# Fitting a minibinder to a bacterial phosphotransferase

The surface this binder covered on phosphoenolpyruvate--glycerone phosphotransferase, from Bacillota, had two parts. One was a helix displaying methionines and isoleucines beside glutamates. The other was a neighboring stretch where a loop entered a helix, leaving backbone open to hydrogen bonding.

Target sequence: MSTGILIVSHSEKLAQGLVELVSEMGNENVIIREAGGTSDGRLGTDAVRIQEALESSDFENCKSILIYCDLGSSIISSEMAIEMIDDDDLTEKIHLVDCPLVEGAFTGVVQASVTDDVDEIINVSKQARDMHKGDDA

Starting minibinder, 63 residues: SEEEELRRIQELVQAVLESARRKGRESPAIAALRAQLEREGEAVVEVGFNGRLYRVRLTIPPQ

In silico complex, binder last:
């Protein structure tokens, strides 16, 4: 079964760029979409746009749908979108992943390409929370 | 109308807070919002909804 990946960001361009980046690591087992920015192209999130992405036919055959967010208000908008969905079978598939956006989504897509076990995918993405970058020498 | 959407957004944010309380777990963003509401009696959230940006004021008790 397929895994859905939804990139939610305040920036449409950032979300589109991340989809481009992680799609190189994906395959037919992973469906990757974005819901970035407002519908009028401004910075921000739009709970209705997120809801529409989650309810789209692109995800209808997915076993799980994983949401990756950039900033805290993207989390609030995503929670609102989930609350607006009336389909309990759909909402049970949705997981808001607690990880950094880029590294978490990247490792998540790689893992989702080889398994449909949502707990394994989430666990790999969460490992990015401890990633150290930069030179401290 | 914008007034009707604002009222619905306020209800949705309150529903999100209630859902997290029932589940016994919440994201850090929701926890921060709850903490501000409890500490100050009010909070403001910026939310995009249906192509518009709203500044939503939440209060304890809800209006």
């Amino acid at each position: 079964m397929s895994t859905g990946i939804l990139i939610v960001s305040h920036s449409e361009k950032l979300a589109q760029g991340l989809v481009e980046l992680v799609s190189e690591m994906g395959n037919e087992n992973v469906i990757i979409r974005e819901a970035g920015g407002t519908s009028d192209g401004r910075l921000g999130t739009d709970a209705v746009r997120i809801q529409e992405a989650l309810e789209s036919s692109d995800f209808e055959n997915c076993k799980s749908i994983l949401i990756y967010c950039d900033l805290g208000s993207s989390i609030i908008s995503s929670e609102m979108a989930i609350e607006m969905i009336d389909d309990d079978d759909l909402t049970e598939k949705i997981h808001l992943v607690d990880c950094p956006l880029v590294e978490g989504a990247f490792t998540g897509v790689v893992q989702a390409s080889v398994t449909d076990d949502v707990d394994e995918i989430i666990n790999v993405s969460k490992q990015a929370r401890d990633m150290h970058k930069g030179d401290d020498a | 109308s914008e007034e009707e959407e604002l009222r619905r957004i306020q209800e949705l944010v309150q529903a999100v807070l209630e859902s997290a309380r029932r589940k016994g777990r919440e994201s850090p963003a929701i926890a921060a919002l709850r903490a501000q509401l409890e500490r100050e009696g009010e909070a403001v959230v910026e939310v995009g909804f249906n192509g518009r940006l709203y500044r939503v004021r939440l209060t304890i008790p809800p209006q």

At the start, the binder's first helix lay against target Glu79, Met80, Glu83 and Met84, while its second reached Gly72, Ile75 and Glu79. Its first strand and the following loop hydrogen-bonded to target Thr45, Asp46 and Ala47, and set side chains against Val48 and both methionines. All structures and outcomes here were computed, not measured.

## 1. Position 47

Changing binder valine 47 to isoleucine left the ranking about level with the parent, the best design so far. Both side chains rested on target Met80, and a hydrogen bond appeared elsewhere, between binder Ser27 and target Glu79. The extra carbon seemed to fit without helping, and valine stayed.

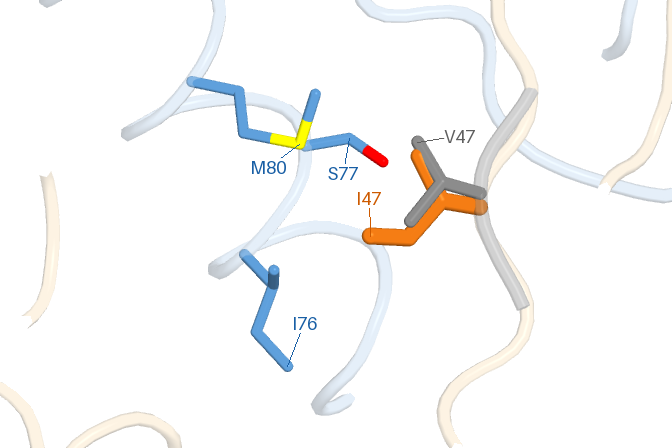
Valine 47 to isoleucine, with the old side chain gray, the new one orange, and target Ile76, Ser77 and Met80 blue. The close-ups each come from a single predicted structure, whose polar contacts are dashed; the text follows the consensus of the predictions, so the two can differ.

## 2. Positions 12 and 29

With leucine 12 to isoleucine and alanine 29 to proline, predicted affinity rose sharply. Ile12 kept leucine's contacts with target Met80, Glu83 and Met84. Pro29 retained target Gly72 and Ile75 and added Ile76, plausibly because its ring offered more nonpolar surface. Binder Ser27 gained a hydrogen bond to target Glu79, while Ile9 eased away from target Met80. Neither substitution could be credited alone, and both entered the new parent.

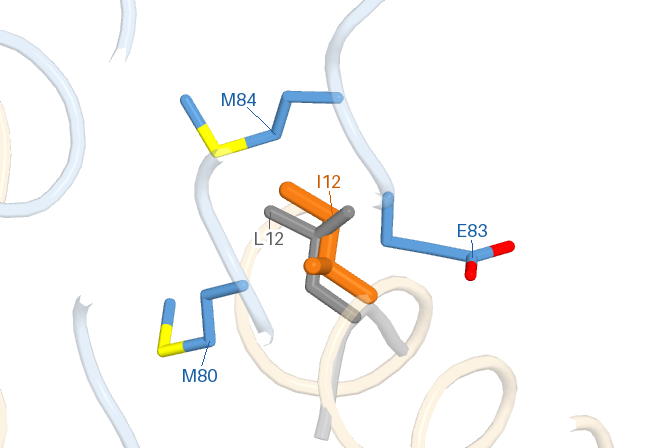
Leucine 12 to isoleucine beside target Met80, Glu83 and Met84.

## 3. Position 9

Isoleucine 9 to tyrosine ranked far worse and was dropped. Ile9, in the first helix, had only grazed target Met80, yet the variant could not be placed reliably on the target. The bulky ring may have crowded its surroundings.

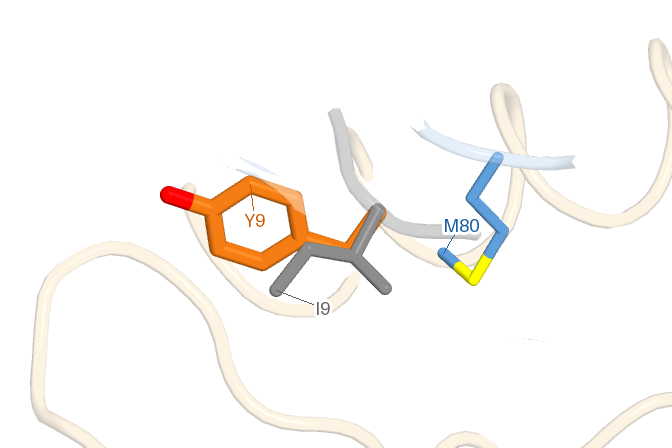
Isoleucine 9 to tyrosine near target Met80.

## 4. Position 12

The calculation strongly disfavored isoleucine 12 to arginine, so isoleucine remained. Its contacts with target Met80, Glu83 and Met84 gave way to an uncertain binding arrangement. Although arginine can pair with glutamate, its charge was probably a poor match for the two methionines.

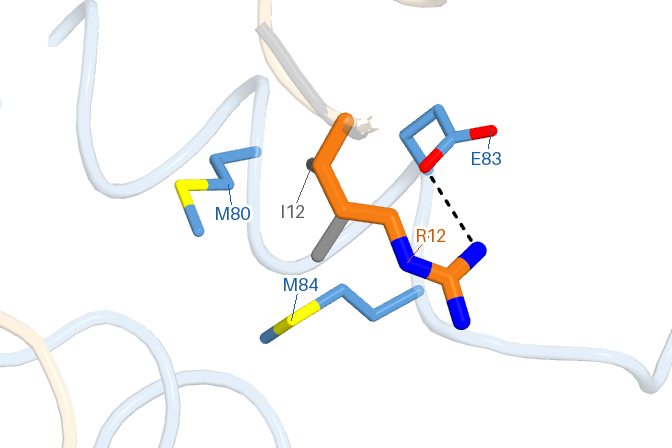
Isoleucine 12 to arginine with target Met80, Glu83 and Met84.

## 5. Positions 19, 27, 30 and 52

Serine 19 to leucine, serine 27 to aspartate, isoleucine 30 to valine and arginine 52 to methionine together came out far behind in the prediction. No dependable complex emerged, and the parent stood. Binder Ser27 had hydrogen-bonded to target Glu79, so aspartate may have introduced repulsion, though the other substitutions could have contributed.

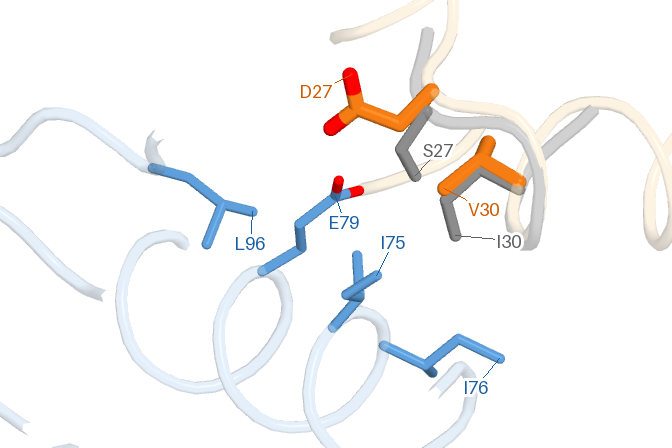
Serine 27 to aspartate and isoleucine 30 to valine, overlaid on the earlier design's pose, near target Ile75, Ile76 and Glu79.

## 6. Positions 12 and 30

Returning isoleucine 12 to leucine while changing isoleucine 30 to valine ranked worse, and neither was kept. Leu12 held both target methionines but lost Glu83, and the shorter Val30 scarcely reached target Glu79. Binder Val16 and Asn50 lost their packing against target Glu83 and Val48, respectively. A new hydrogen bond from binder Ser19 to Glu83 apparently did not offset the looser fit.

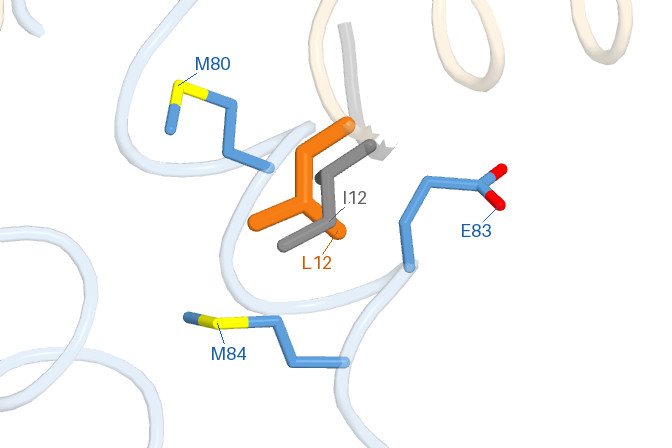
Isoleucine 12 to leucine beside target Met80, Glu83 and Met84.

## 7. Position 49

Predicted affinity fell steeply with phenylalanine 49 to leucine, which was discarded. Both side chains met target Val48 and Met84, so the contact partners did not explain the loss. The broad aromatic ring may have filled the space between them more completely.

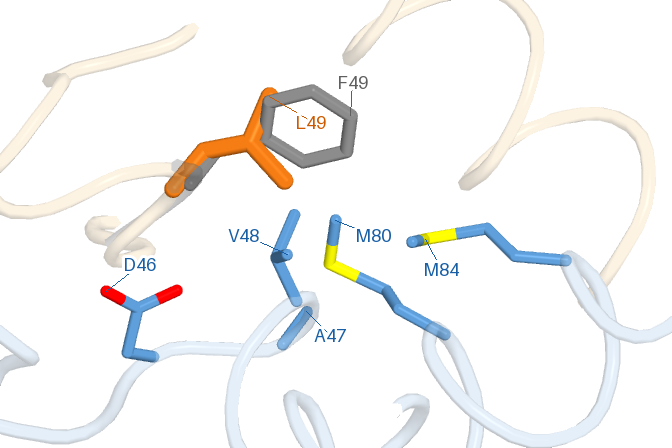
Phenylalanine 49 to leucine among target Val48, Met80 and Met84.

## 8. Positions 15, 27, 30 and 52

Combining alanine 15 to methionine, serine 27 to glutamate, isoleucine 30 to alanine and arginine 52 to lysine ranked far worse. The variant had no trustworthy placement and was set aside. Target Glu79 had contacted both Ser27 and Ile30 of the binder, so offering it a like charge and less packing was one possible cause among several.

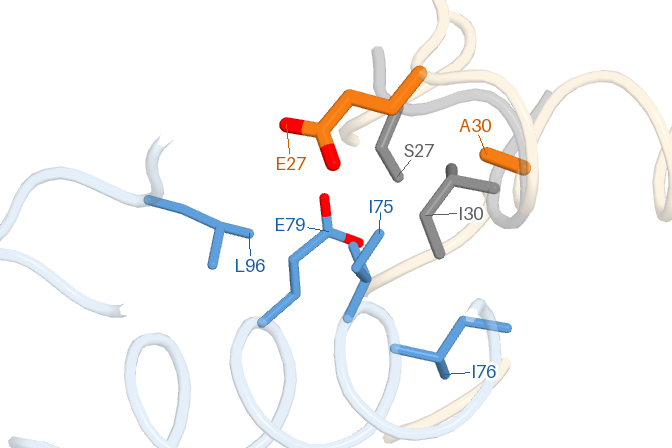
Serine 27 to glutamate and isoleucine 30 to alanine near target Ile75, Ile76 and Glu79.

## 9. Positions 16 and 50

A variant with valine 16 to leucine and asparagine 50 to proline was predicted to bind much more weakly. In the parent, which was retained, Val16 nestled among target Glu79, Met80 and Glu83, and the Asn50 backbone bonded to target Asp46. The variant's position was unresolved. Leucine may have been too large, or proline, rigid and lacking an amide hydrogen, may have disrupted the loop's bonding.

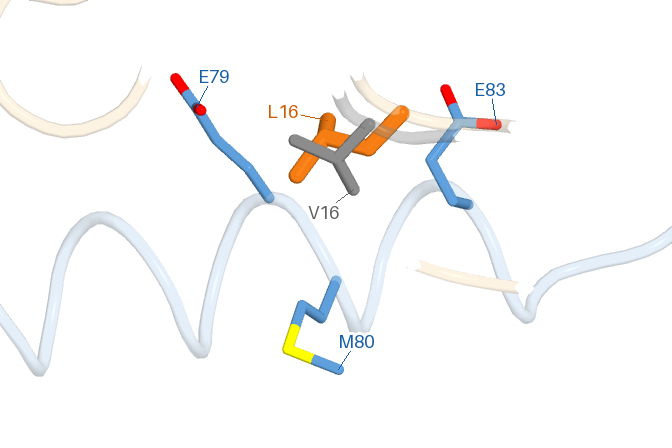
Valine 16 to leucine with target Glu79, Met80 and Glu83.

## 10. Positions 19, 29, 47 and 49

Serine 19 to glutamate, proline 29 to asparagine, valine 47 to alanine and phenylalanine 49 to tyrosine were heavily disfavored as a set, and none carried forward. Asn29 kept target Ile75 but lost Gly72 and Ile76. The other substituted positions kept their partners, and binder Ile9 regained target Met80. Reduced nonpolar coverage at positions 29 and 47 was a plausible contributor.

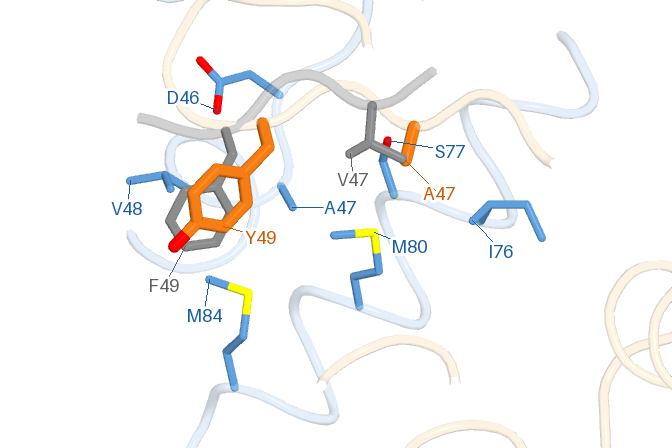
Phenylalanine 49 to tyrosine and valine 47 to alanine near target Val48, Ile76, Met80 and Met84.

## 11. Position 9

Isoleucine 9 to asparagine made essentially no difference to predicted affinity and was not adopted. Either residue merely brushed target Met80. This peripheral site accepted a modest polar side chain, suggesting that tyrosine's problem had been size.

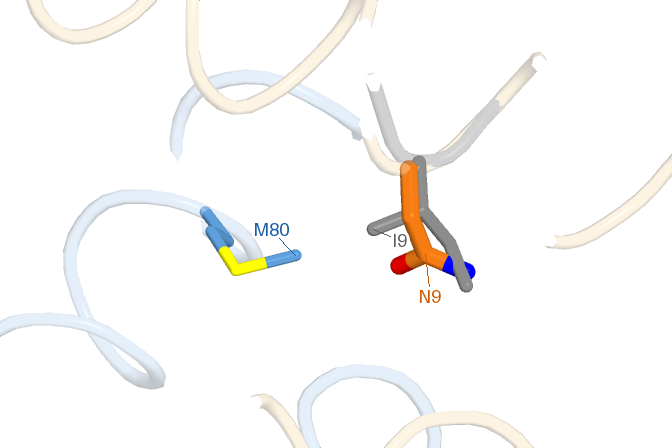
Isoleucine 9 to asparagine near target Met80.

## 12. Position 16

Valine 16 to arginine came out far behind in the prediction. Arginine formed salt bridges with target Glu79 and Glu83 and reached Ile82, but gave up Met80. Binder Pro29 also lost target Gly72, and Asn50 lost target Val48. The charge pairs, even with gains at binder Ile9 and Ser19, apparently could not replace snug nonpolar packing. Valine stayed.

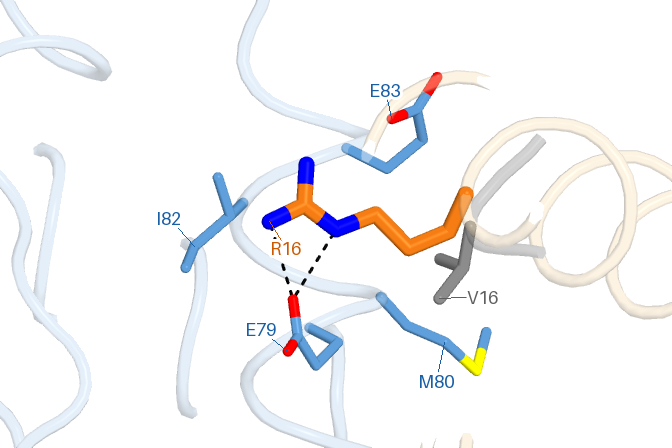
Valine 16 to arginine among target Glu79, Met80, Ile82 and Glu83.

## 13. Position 50

Asparagine 50 to aspartate ranked better and gave the next parent. Like asparagine, Asp50 bonded through its backbone to target Asp46 and leaned on target Val48. These unchanged contacts left the gain unexplained.

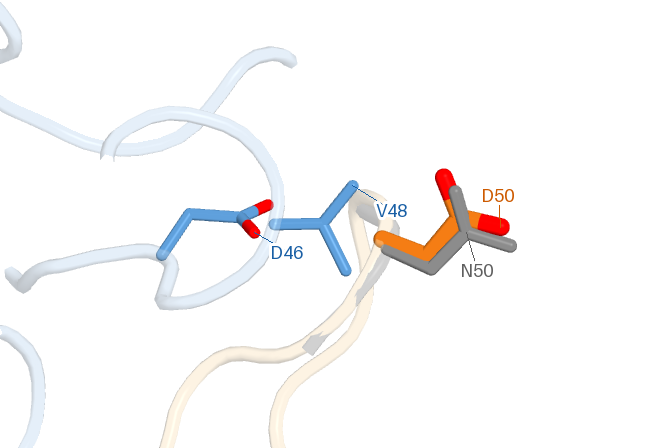
Asparagine 50 to aspartate beside target Asp46 and Val48.

## 14. Positions 15, 16, 49 and 53

Alanine 15 to lysine, valine 16 to asparagine, phenylalanine 49 to tyrosine and leucine 53 to glutamate sent predicted affinity far down. The calculation found no convincing complex, and the set was rejected. Every substitution added polarity, including at the binder positions facing target Met80 and Met84. Binder Leu53 had no consistent target contact, so any effect there may have come through the fold.

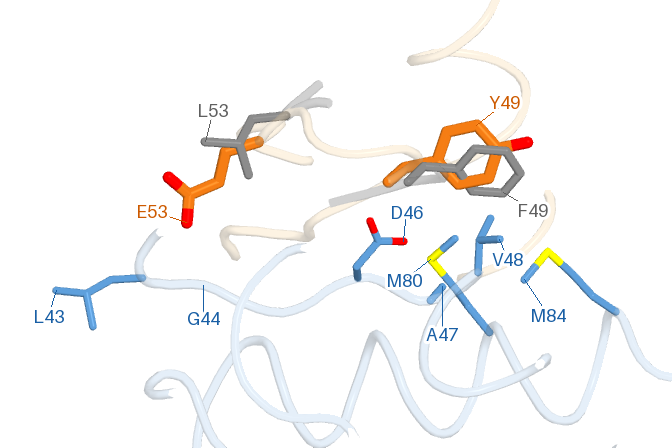
Phenylalanine 49 to tyrosine and leucine 53 to glutamate with target Asp46, Val48, Met80 and Met84.

## 15. Position 49

Phenylalanine 49 to histidine ranked far worse, leaving the parent in place. Histidine still touched target Val48 but no longer reached Met84. Taken with the leucine result, this suggested that the site needed a side chain both large and nonpolar.

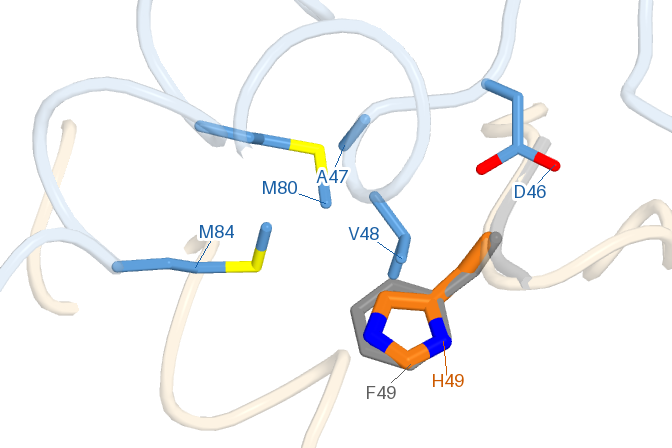
Phenylalanine 49 to histidine among target Val48, Met80 and Met84.

## 16. Positions 47 and 49

Pairing valine 47 to threonine with phenylalanine 49 to arginine was strongly disfavored by the calculation, and neither was retained. The original residues had covered target Met80, Val48 and Met84, whereas the variant lacked a reliable binding mode. A hydroxyl and a charge would probably be costly to bury against that greasy patch.

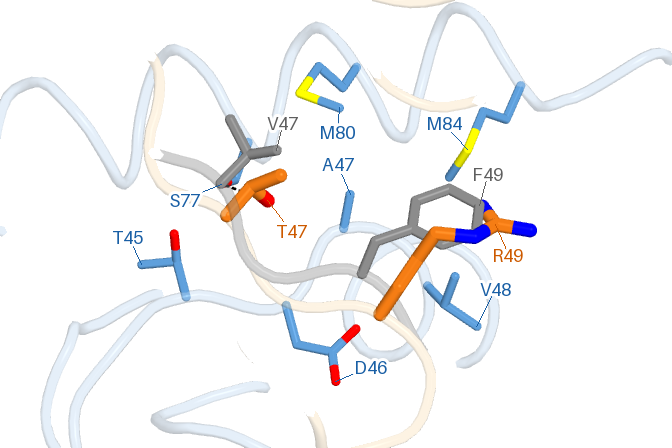
Phenylalanine 49 to arginine and valine 47 to threonine near target Val48, Met80 and Met84.

## 17. Position 45

With valine 45 to alanine, the design was predicted to bind more weakly and was passed over. Valine, on the first strand, had made glancing contact with target Ile76, while alanine made no lasting contact. Shortening it may have left a gap at the interface or within the binder.

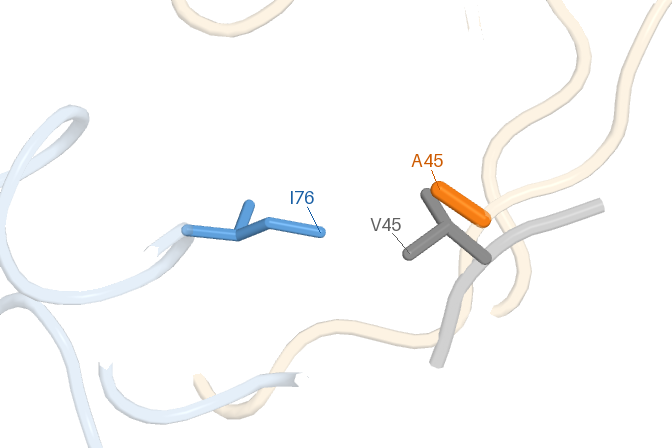
Valine 45 to alanine near target Ile76.

## 18. Positions 13, 30, 40 and 45

Valine 13 to leucine, isoleucine 30 to valine, glutamate 40 to aspartate and valine 45 to leucine came out ahead in the prediction, and all were kept. Leu13 stayed on target Met80, Val30 only skimmed target Glu79, and position 40 still had no regular target partner. Leu45 settled against target Ile76, which valine had hardly reached. That fitted the alanine result, although leucine's contribution was not isolated.

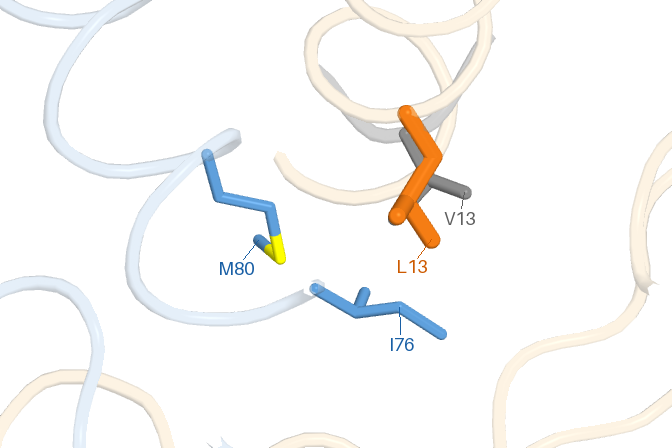
Valine 13 to leucine beside target Ile76 and Met80.

## What this target wants from a binder

The best design came from trial 18 and carried Ile12, Leu13, Pro29, Val30, Asp40, Leu45 and Asp50. It ranked far better than the start, with a confidently predicted interface.

Final sequence: SEEEELRRIQEILQAVLESARRKGRESPPVAALRAQLERDGEAVLEVGFDGRLYRVRLTIPPQ

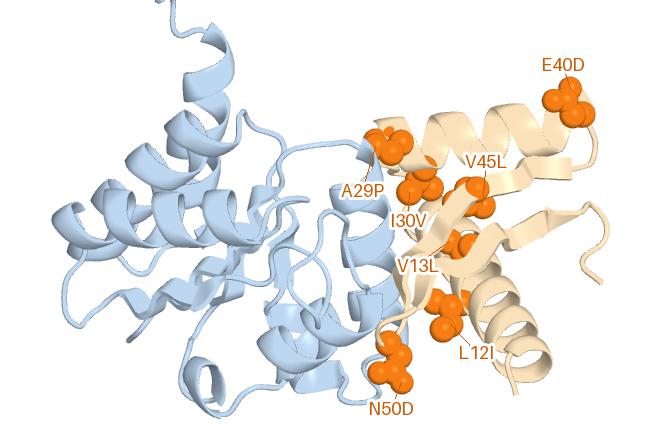
The final complex, with the target pale blue, the binder pale orange and side chains that differ from the start as orange spheres.

The predictions favored close nonpolar coverage of the target's methionines. Binder Ile12, Leu13, Val16 and Val47 surrounded target Met80, while Phe49 spanned target Val48 and Met84 and far outranked leucine or histidine. Binder Pro29 and Leu45 extended the coverage to target Ile76, though each arrived with other substitutions.

Around that patch, the favored design used binder Ser19 and Ser27 to hydrogen-bond with target Glu83 and Glu79. The backbone of binder Gly48 bonded to target Ala47, and those of Asp50 and Gly51 to target Asp46, with aspartate preferred over asparagine at position 50.

On the binder, the predictions argued against arginine at 12 or 16, tyrosine at 9, alanine at 45, and smaller or more polar replacements for Phe49. Keeping target Met80 covered appeared to matter more than making salt bridges to the glutamates beside it.